# Design review: a minibinder for a DUF6527 family protein

The binder covers a patch of short strands and loops on a DUF6527 family protein from Enterobacterales. This surface mixes aromatic rings, prolines and small polar side chains with a few basic residues and exposed stretches of backbone.

Target sequence: MCHILAKILRWLNFTHFDFITKKSKSYPLASEVNDEEIIFVTDSGVQKWACLRCPGQCGAVISLSLNQNRSPKWTLTTDLLNRSTLKPSIHQTNKCGCHFWITKGQVIWCKNGKPQKYN

Starting binder sequence: QEEERRQEEERERRQRIQRAQERIERAYREYAGRNGSPKTRQAFMQALLDMYDELYPSRPGKNSKDRLEWAYEAAEMMRHNGGGIAFYEEEEQ

Co-folded model of the target and the binder:
Amino acid sequence: MCHILAKILRWLNFTHFDFITKKSKSYPLASEVNDEEIIFVTDSGVQKWACLRCPGQCGAVISLSLNQNRSPKWTLTTDLLNRSTLKPSIHQTNKCGCHFWITKGQVIWCKNGKPQKYN
Amino acid sequence: QEEERRQEEERERRQRIQRAQERIERAYREYAGRNGSPKTRQAFMQALLDMYDELYPSRPGKNSKDRLEWAYEAAEMMRHNGGGIAFYEEEEQ
Repeated sequence: MCHILAKILRWLNFTHFDFITKKSKSYPLASEVNDEEIIFVTDSGVQKWACLRCPGQCGAVISLSLNQNRSPKWTLTTDLLNRSTLKPSIHQTNKCGCHFWITKGQVIWCKNGKPQKYN
Repeated sequence: QEEERRQEEERERRQRIQRAQERIERAYREYAGRNGSPKTRQAFMQALLDMYDELYPSRPGKNSKDRLEWAYEAAEMMRHNGGGIAFYEEEEQ
């Protein structure tokens, strides 16, 4: 329900986001990580992973550990429209090398973090 | 000048990270494939530790608890994603 409301509000230009967050009890298959979605893997109040497809369009699935007892670790918070904020930033080691923040579901690119277009 | 030097350092770091990632990917294929063994597991883990050293060169290296925990979590990311590793800069902690 909140996903539909958020998309309607975006269509009407009342809010902005690149990603909407959906919960899952299990780690998703790569094919299940749709564009514009963050999969929040959580079960019984235990936060495990945030999974999203690279906003640089390299096709990679990025999995972020939410386990606060381990390193590296990210924190995920979600607003009433299911738009998530992730901290700290996200930087990939692959050739894409994308580097960005997610704030209220919006991609905020770091300096030189947006990958070059395919030319 | 200073901006050109900074840009060159960033390019060199990115290249070192990419080379380290390629080494991890090769080692992972050996470890996760038919050649899985204690030896190929150790090679995979060493490649992950080498990546940590590239990402965080100012941190204490071989004896850091954080370095080992990072490598174990990075291995889990590799298992789930089949590819790249996500990280953040040390200044962001």

The binder has 93 residues, forming three helices and a C-terminal tail. All structures and binding changes described here come from computer predictions of the interface, not from measurement. Each variant is built on the template, the best design up to that point, and compared with it.

## Helix 3 and the tail

The first variant combines E73D and Y88P. Binder E73, in helix 3, forms a salt bridge with target R70, hydrogen-bonds to S65 and rests against P72. Binder Y88, in the tail, lies among target P72, K73, W74 and P88 and hydrogen-bonds to the K73 backbone. Predicted affinity is much lower. The binder shifts, and although D73 keeps the salt bridge and meets target W49, the hydrogen bonds to S65 and K73 disappear. Proline may distort the tail, but the two effects cannot be separated.

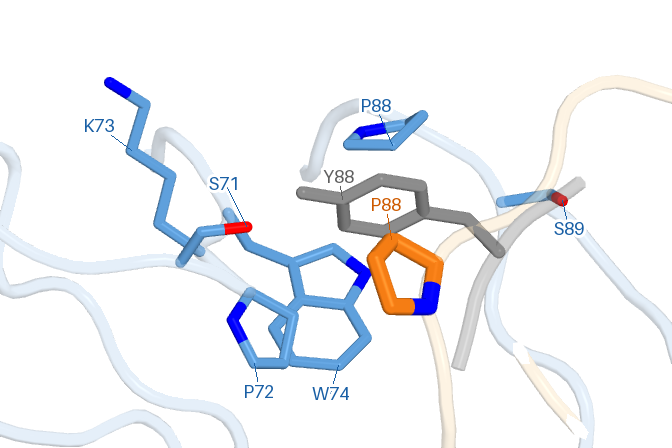
Y88P beside target P72, K73, W74 and P88, with the old side chain in gray, the new one in orange and target residues in blue. Only one of the repeated predictions is pictured each time, with dashes for its possible hydrogen bonds; the discussion ignores those that don't recur across predictions.

Next come I85V and Y88N, which replaces the same tyrosine. Binder I85 holds target T93 through main-chain hydrogen bonds. This variant ranks lower. V85 preserves those bonds, and N88 still bonds to the target K73 backbone and touches W74 and P88, but loses P72. A small polar amide is probably a poor partner for these rings, though the valine may contribute to the loss.

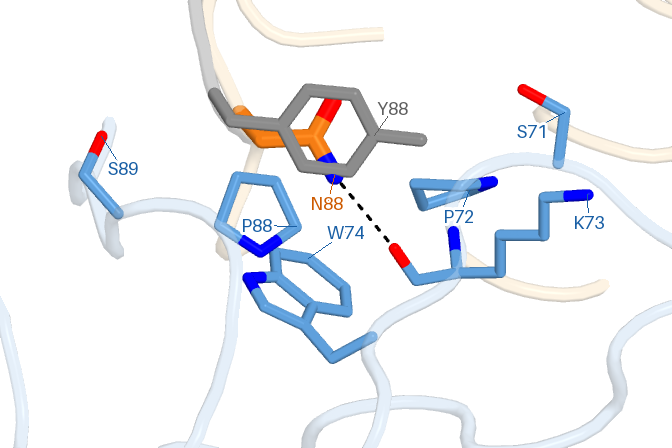
Y88N with target P72, K73, W74 and P88.

H80E and E89L are made together. Binder H80, at the end of helix 3, sits against target Y27 and W49, while E89 in the tail hydrogen-bonds to target H91. The result is expected to be a far weaker binder, and it cannot be placed reliably on the target. Putting a charge beside aromatic rings and removing a hydrogen-bond partner are both plausible causes.

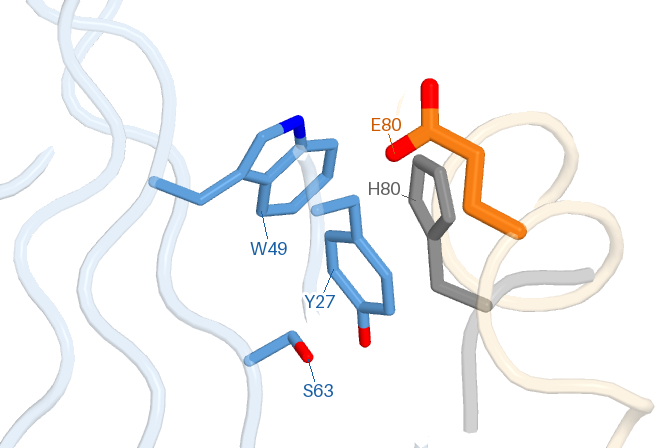
H80E near target Y27, W49 and S63, with the variant overlaid on the template's pose.

E69D shortens a helix 3 residue that only grazes target R70 and S71. The ranking is essentially unchanged. Aspartate stays just as loosely engaged, with target N69 also nearby, so the length of this acid seems to matter little here.

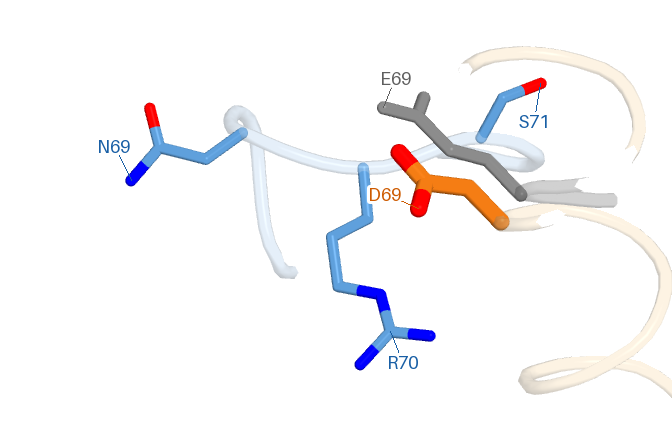
E69D beside target N69, R70 and S71.

## The start of helix 1

E3A removes the acid that forms a salt bridge with target K111. Predicted affinity stays about the same. Alanine makes no lasting contact, which suggests the bridge is worth little, as is common for ion pairs exposed to water.

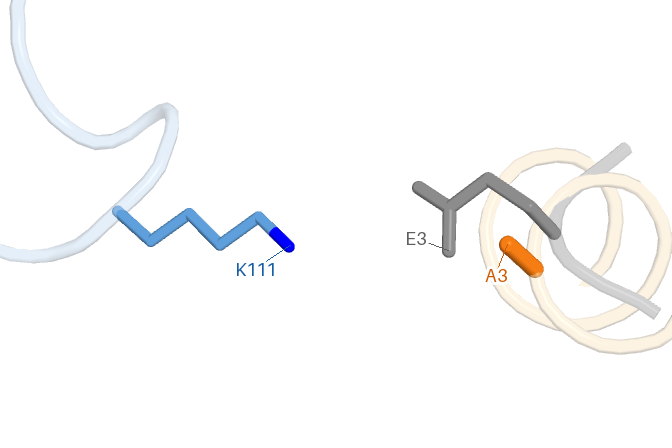
E3A and target K111.

E3D keeps the charge opposite target K111 but shortens its reach. This variant ranks about level with the template. Aspartate does not maintain the bridge either, supporting the view that it is dispensable.

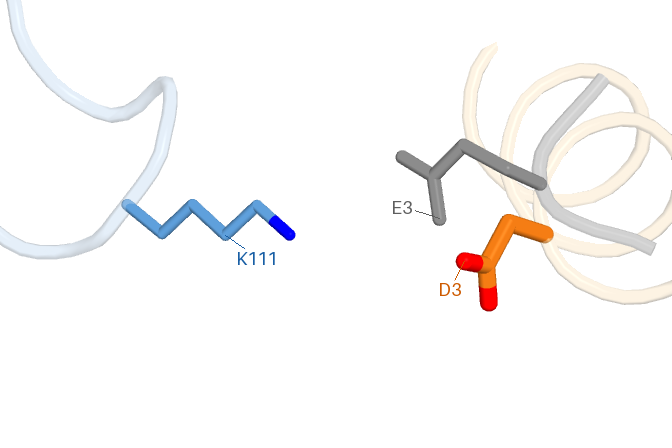
E3D and target K111.

## Around target Y27 and W101

H80I is paired with E92Y. Binder H80 contacts target Y27 and W49. Binder E92, near the tip of the tail, lies against target P88 and W101 and hydrogen-bonds to both the side chain and backbone of S89. The pair ranks far lower, with no dependable binding position. Isoleucine lacks histidine's flat ring and tyrosine cannot reproduce a carboxylate's bonding, so either could be responsible.

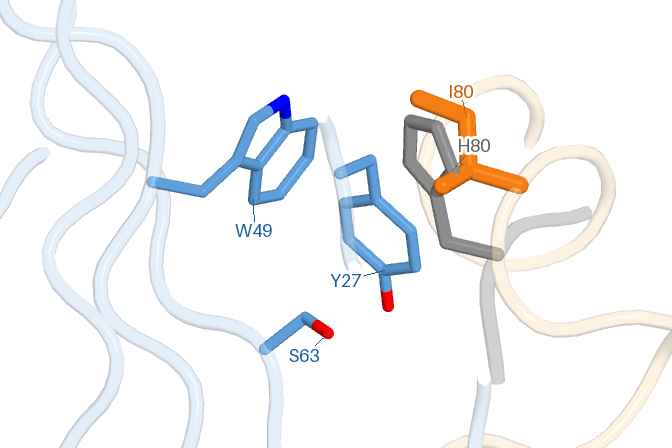
H80I near target Y27, W49 and S63, with the variant overlaid on the template's pose.

Another variant joins Q18D with E92L. Binder Q18, in helix 1, brushes target T93, N94 and K95, while E92 supplies the bonds to S89. Predicted affinity is sharply lower, and the placement is again uncertain. Leucine's side chain cannot hydrogen-bond to S89, although aspartate, which is unfavorable within helices, could also do harm.

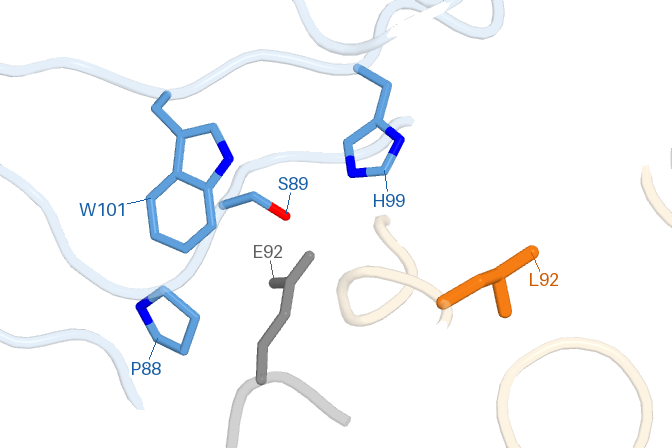
E92L near target P88, S89, H99 and W101, with the variant overlaid on the template's pose.

E92L then appears with E69K, which reverses the charge of the binder residue skirting target R70 and S71. A much weaker binder is expected, once more without a well-defined complex. Lysine may repel R70. Still, every variant lacking E92 has fared this way, which points to its bonds with S89 without isolating them.

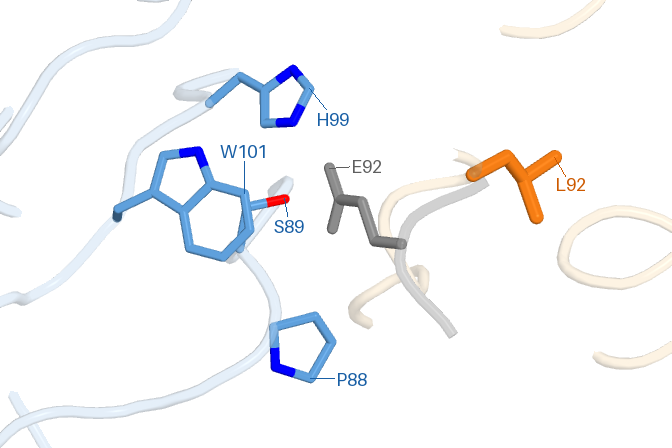
E92L with target P88, S89, H99 and W101.

H80T alone replaces the histidine that meets target Y27 and W49. It ranks far below the template. Threonine only skims Y27 and A30, the binder shifts, and binder E76 and M77 lose their contacts with target W49 and P72, respectively. The histidine ring probably seats helix 3 against the aromatic patch, a role that glutamate and isoleucine would also struggle to fill.

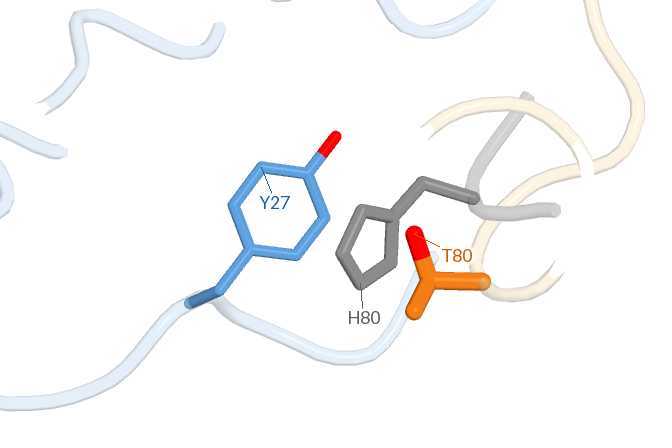
H80T beside target Y27, with the template overlaid on the variant's pose.

## Around target T93 and V61

R14F changes a helix 1 arginine that has only glancing contact with target C96, G97 and N112. Predicted affinity is higher, and this variant becomes the template. The phenyl ring settles against target H91 and G97, where a histidine ring and a residue with no side chain likely offer a good seat for a flat, nonpolar group. The binder also repositions: its Q18 and Q21 engage target N94, and its Y56 reaches target P72. These gains may contribute, and they come despite the loss of the E3 salt bridge.

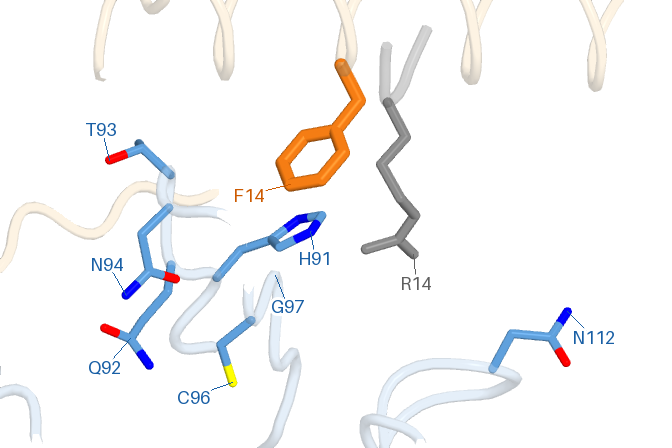
R14F among target H91, T93, C96, G97 and N112.

With F14 in place, G82I adds a branched side chain to the turn after helix 3, where glycine has no stable target contact. The variant is expected to be a weaker binder. Isoleucine finds no partner either, and binder Q21 and Y56 lose target N94 and P72. The cause is probably indirect, since glycine allows backbone angles that isoleucine resists.

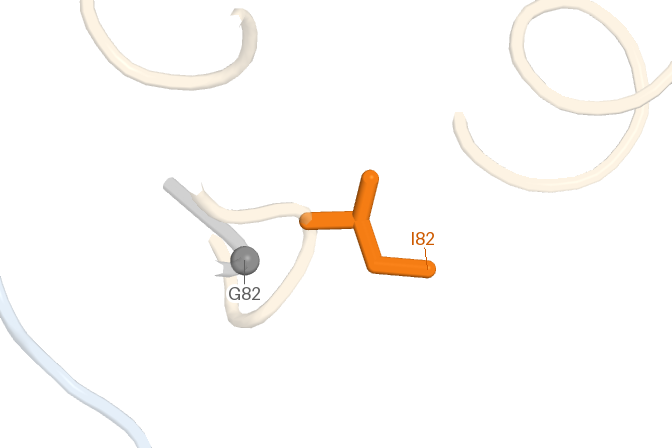
G82I, with no target residue close enough to be drawn.

N81Q and I85N flank that turn. In the current template, binder N81 hydrogen-bonds to the target P28 backbone and touches L29, A30 and V61, while I85 both bonds to and leans against T93. Together they rank far lower. Q81 bonds to target Y27 and S63 instead, and N85 bonds to the S63 backbone but keeps only part of the hold on T93. Binder Q18 and Q21 also lose contacts at T93 and N94. The new polar bonds apparently do not repay the disturbed fit.

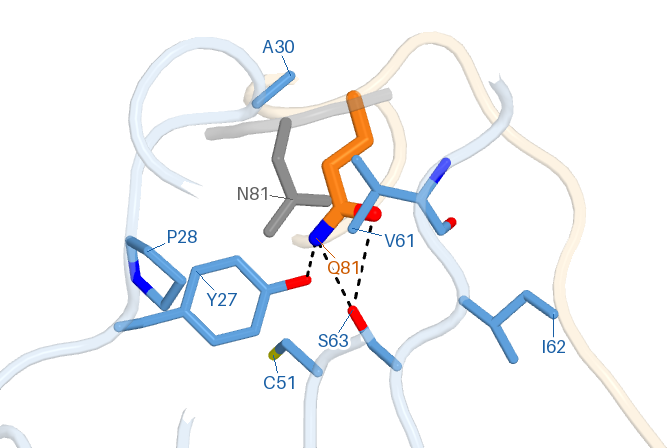
N81Q among target Y27, P28, A30, V61 and S63.

I17E and Q18N alter neighbors in helix 1. Binder I17 lies against target T93, and Q18 now touches N94 and bonds to its backbone. Predicted affinity is far lower, and no trustworthy arrangement emerges. Glutamate may bring a charge into the largely nonpolar group around T93, and asparagine may be too short to reach N94.

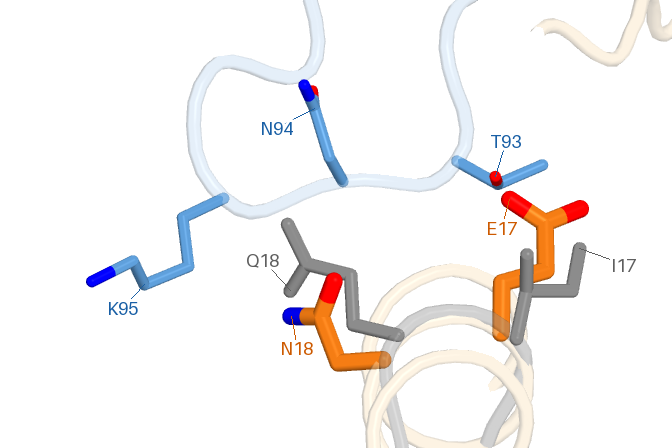
I17E and Q18N near target T93, N94 and K95, with the variant overlaid on the template's pose.

## Around target R70, W74 and H91

E69M and E73Q neutralize the helix 3 acids, both of which now form salt bridges with target R70. E73 also touches target W49. This variant ranks lower. Both new side chains still contact R70, and Q73 hydrogen-bonds to target S65, but the bridges are gone. That suggests R70 prefers at least one negative partner.

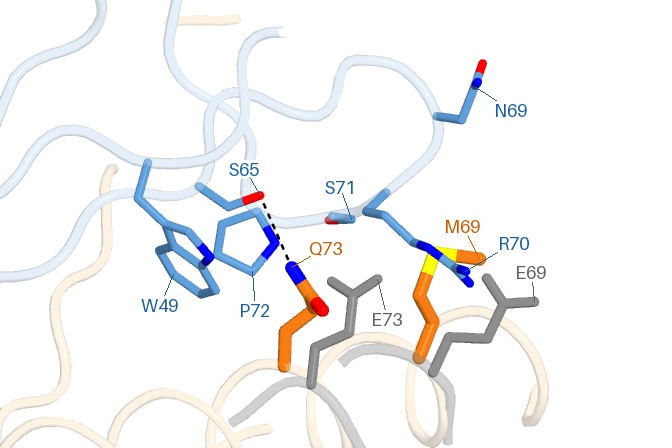
E69M and E73Q near target W49, S65 and R70, with the template overlaid on the variant's pose.

E73D returns, this time with Y88I. Binder E73 meets target R70 and W49, and Y88 spans target P72, K73, W74 and P88. The pair is expected to be a stronger binder and is carried forward with F14 as the new template. D73 retains the salt bridge and the W49 contact, while I88 touches only W74 and P88. Elsewhere, binder L55 reaches target T93, D66 meets S71, and E89 bonds to H91.

Isoleucine is nonpolar, unlike asparagine, and suits an extended backbone better than proline, which may explain the differing results at position 88. Neither substitution is tested alone, however, and the earlier E73D variant used a different template.

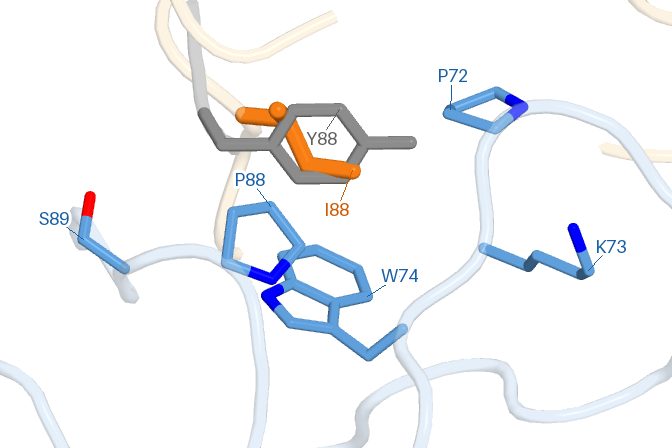
Y88I with target P72, K73, W74 and P88.

L55F and F87L exchange residue types. Binder L55, in helix 2, touches target T93. Binder F87, in the tail, lies against H91 and T93 and pairs its backbone with that of H91. Predicted affinity is much lower. F55 has no consistent target contact, and L87 keeps the backbone bond but loses the side-chain contact with H91. Binder F14 also loses target G97, and Q18 and Q21 no longer lie against N94. The group around T93 seems sensitive to side-chain shape.

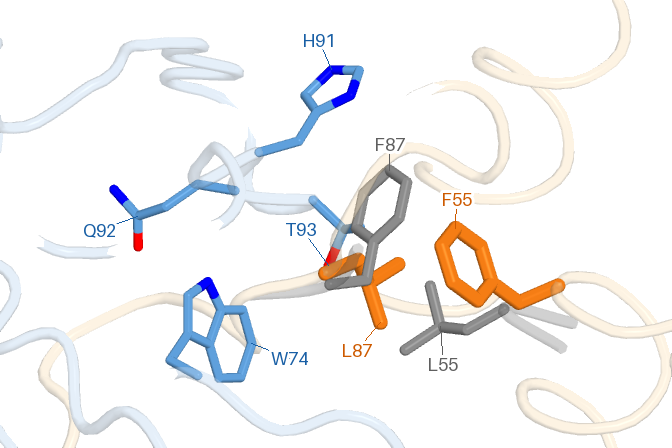
L55F and F87L near target W74, H91, Q92 and T93.

A74R lengthens a helix 3 alanine that has no persistent contact with the target. It ranks far below the template. The arginine makes only faint contact with target W49 and S63, yet the binder shifts. The tail gains contacts, while binder Q18 loses target N94 and Q21 no longer lies against T93. A long, charged side chain probably does not fit here without rearranging its surroundings.

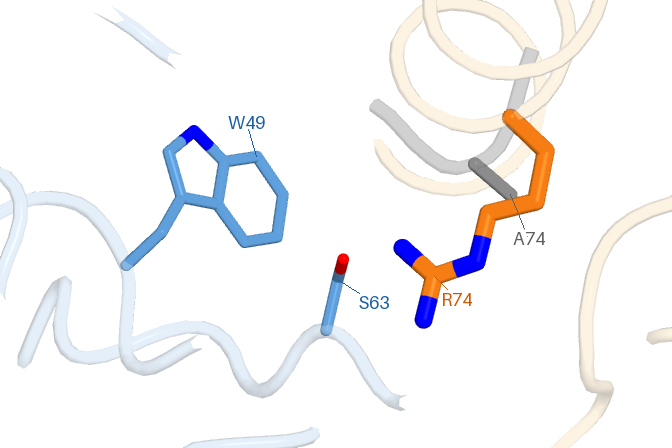
A74R near target W49 and S63.

## What this target wants

The best design carries R14F, E73D and Y88I, and its predicted affinity is far higher than that of the starting binder. Its interface is modelled with confidence.

Final binder sequence: QEEERRQEEERERFQRIQRAQERIERAYREYAGRNGSPKTRQAFMQALLDMYDELYPSRPGKNSKDRLEWAYDAAEMMRHNGGGIAFIEEEEQ

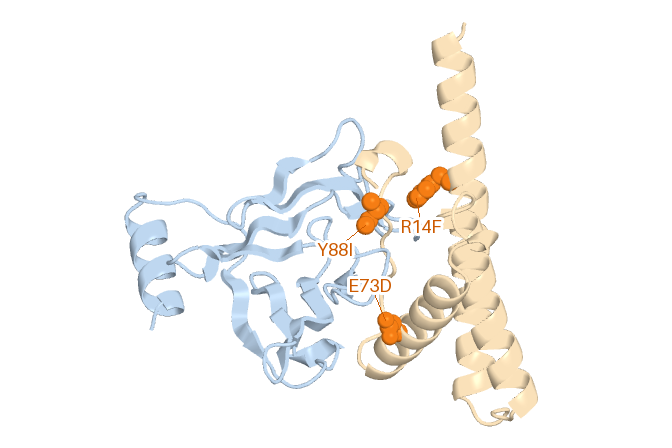
The final complex, with the target in pale blue, the binder in pale orange and side chains that differ from the start as orange spheres.

The predictions favor a close, mostly nonpolar enclosure of target H91 and T93. Binder F14, the only substitution shown to help on its own, covers H91, T93 and G97. Binder I17, M51, L55, I85 and F87 surround T93, with Q18 and Q21 extending to N94. The tail adds backbone bonds from G84, I85 and F87 to target V61, S63, T93 and H91.

On the other side, they favor histidine at binder position 80 against target Y27, and acids at 69 and 73 facing target R70. A branched nonpolar residue at 88 suits target W74 and P88, at least alongside D73. Binder N81, E89 and E92 are worth keeping for their bonds to target P28, H91 and S89, though the evidence comes only from paired substitutions.

The predictions argue against bulk at binder positions 74 and 82 and against replacing H80. Less directly, they disfavor proline or asparagine at 88 and added charge or altered shape around target T93. The salt bridge from binder position 3 to target K111 appears unnecessary.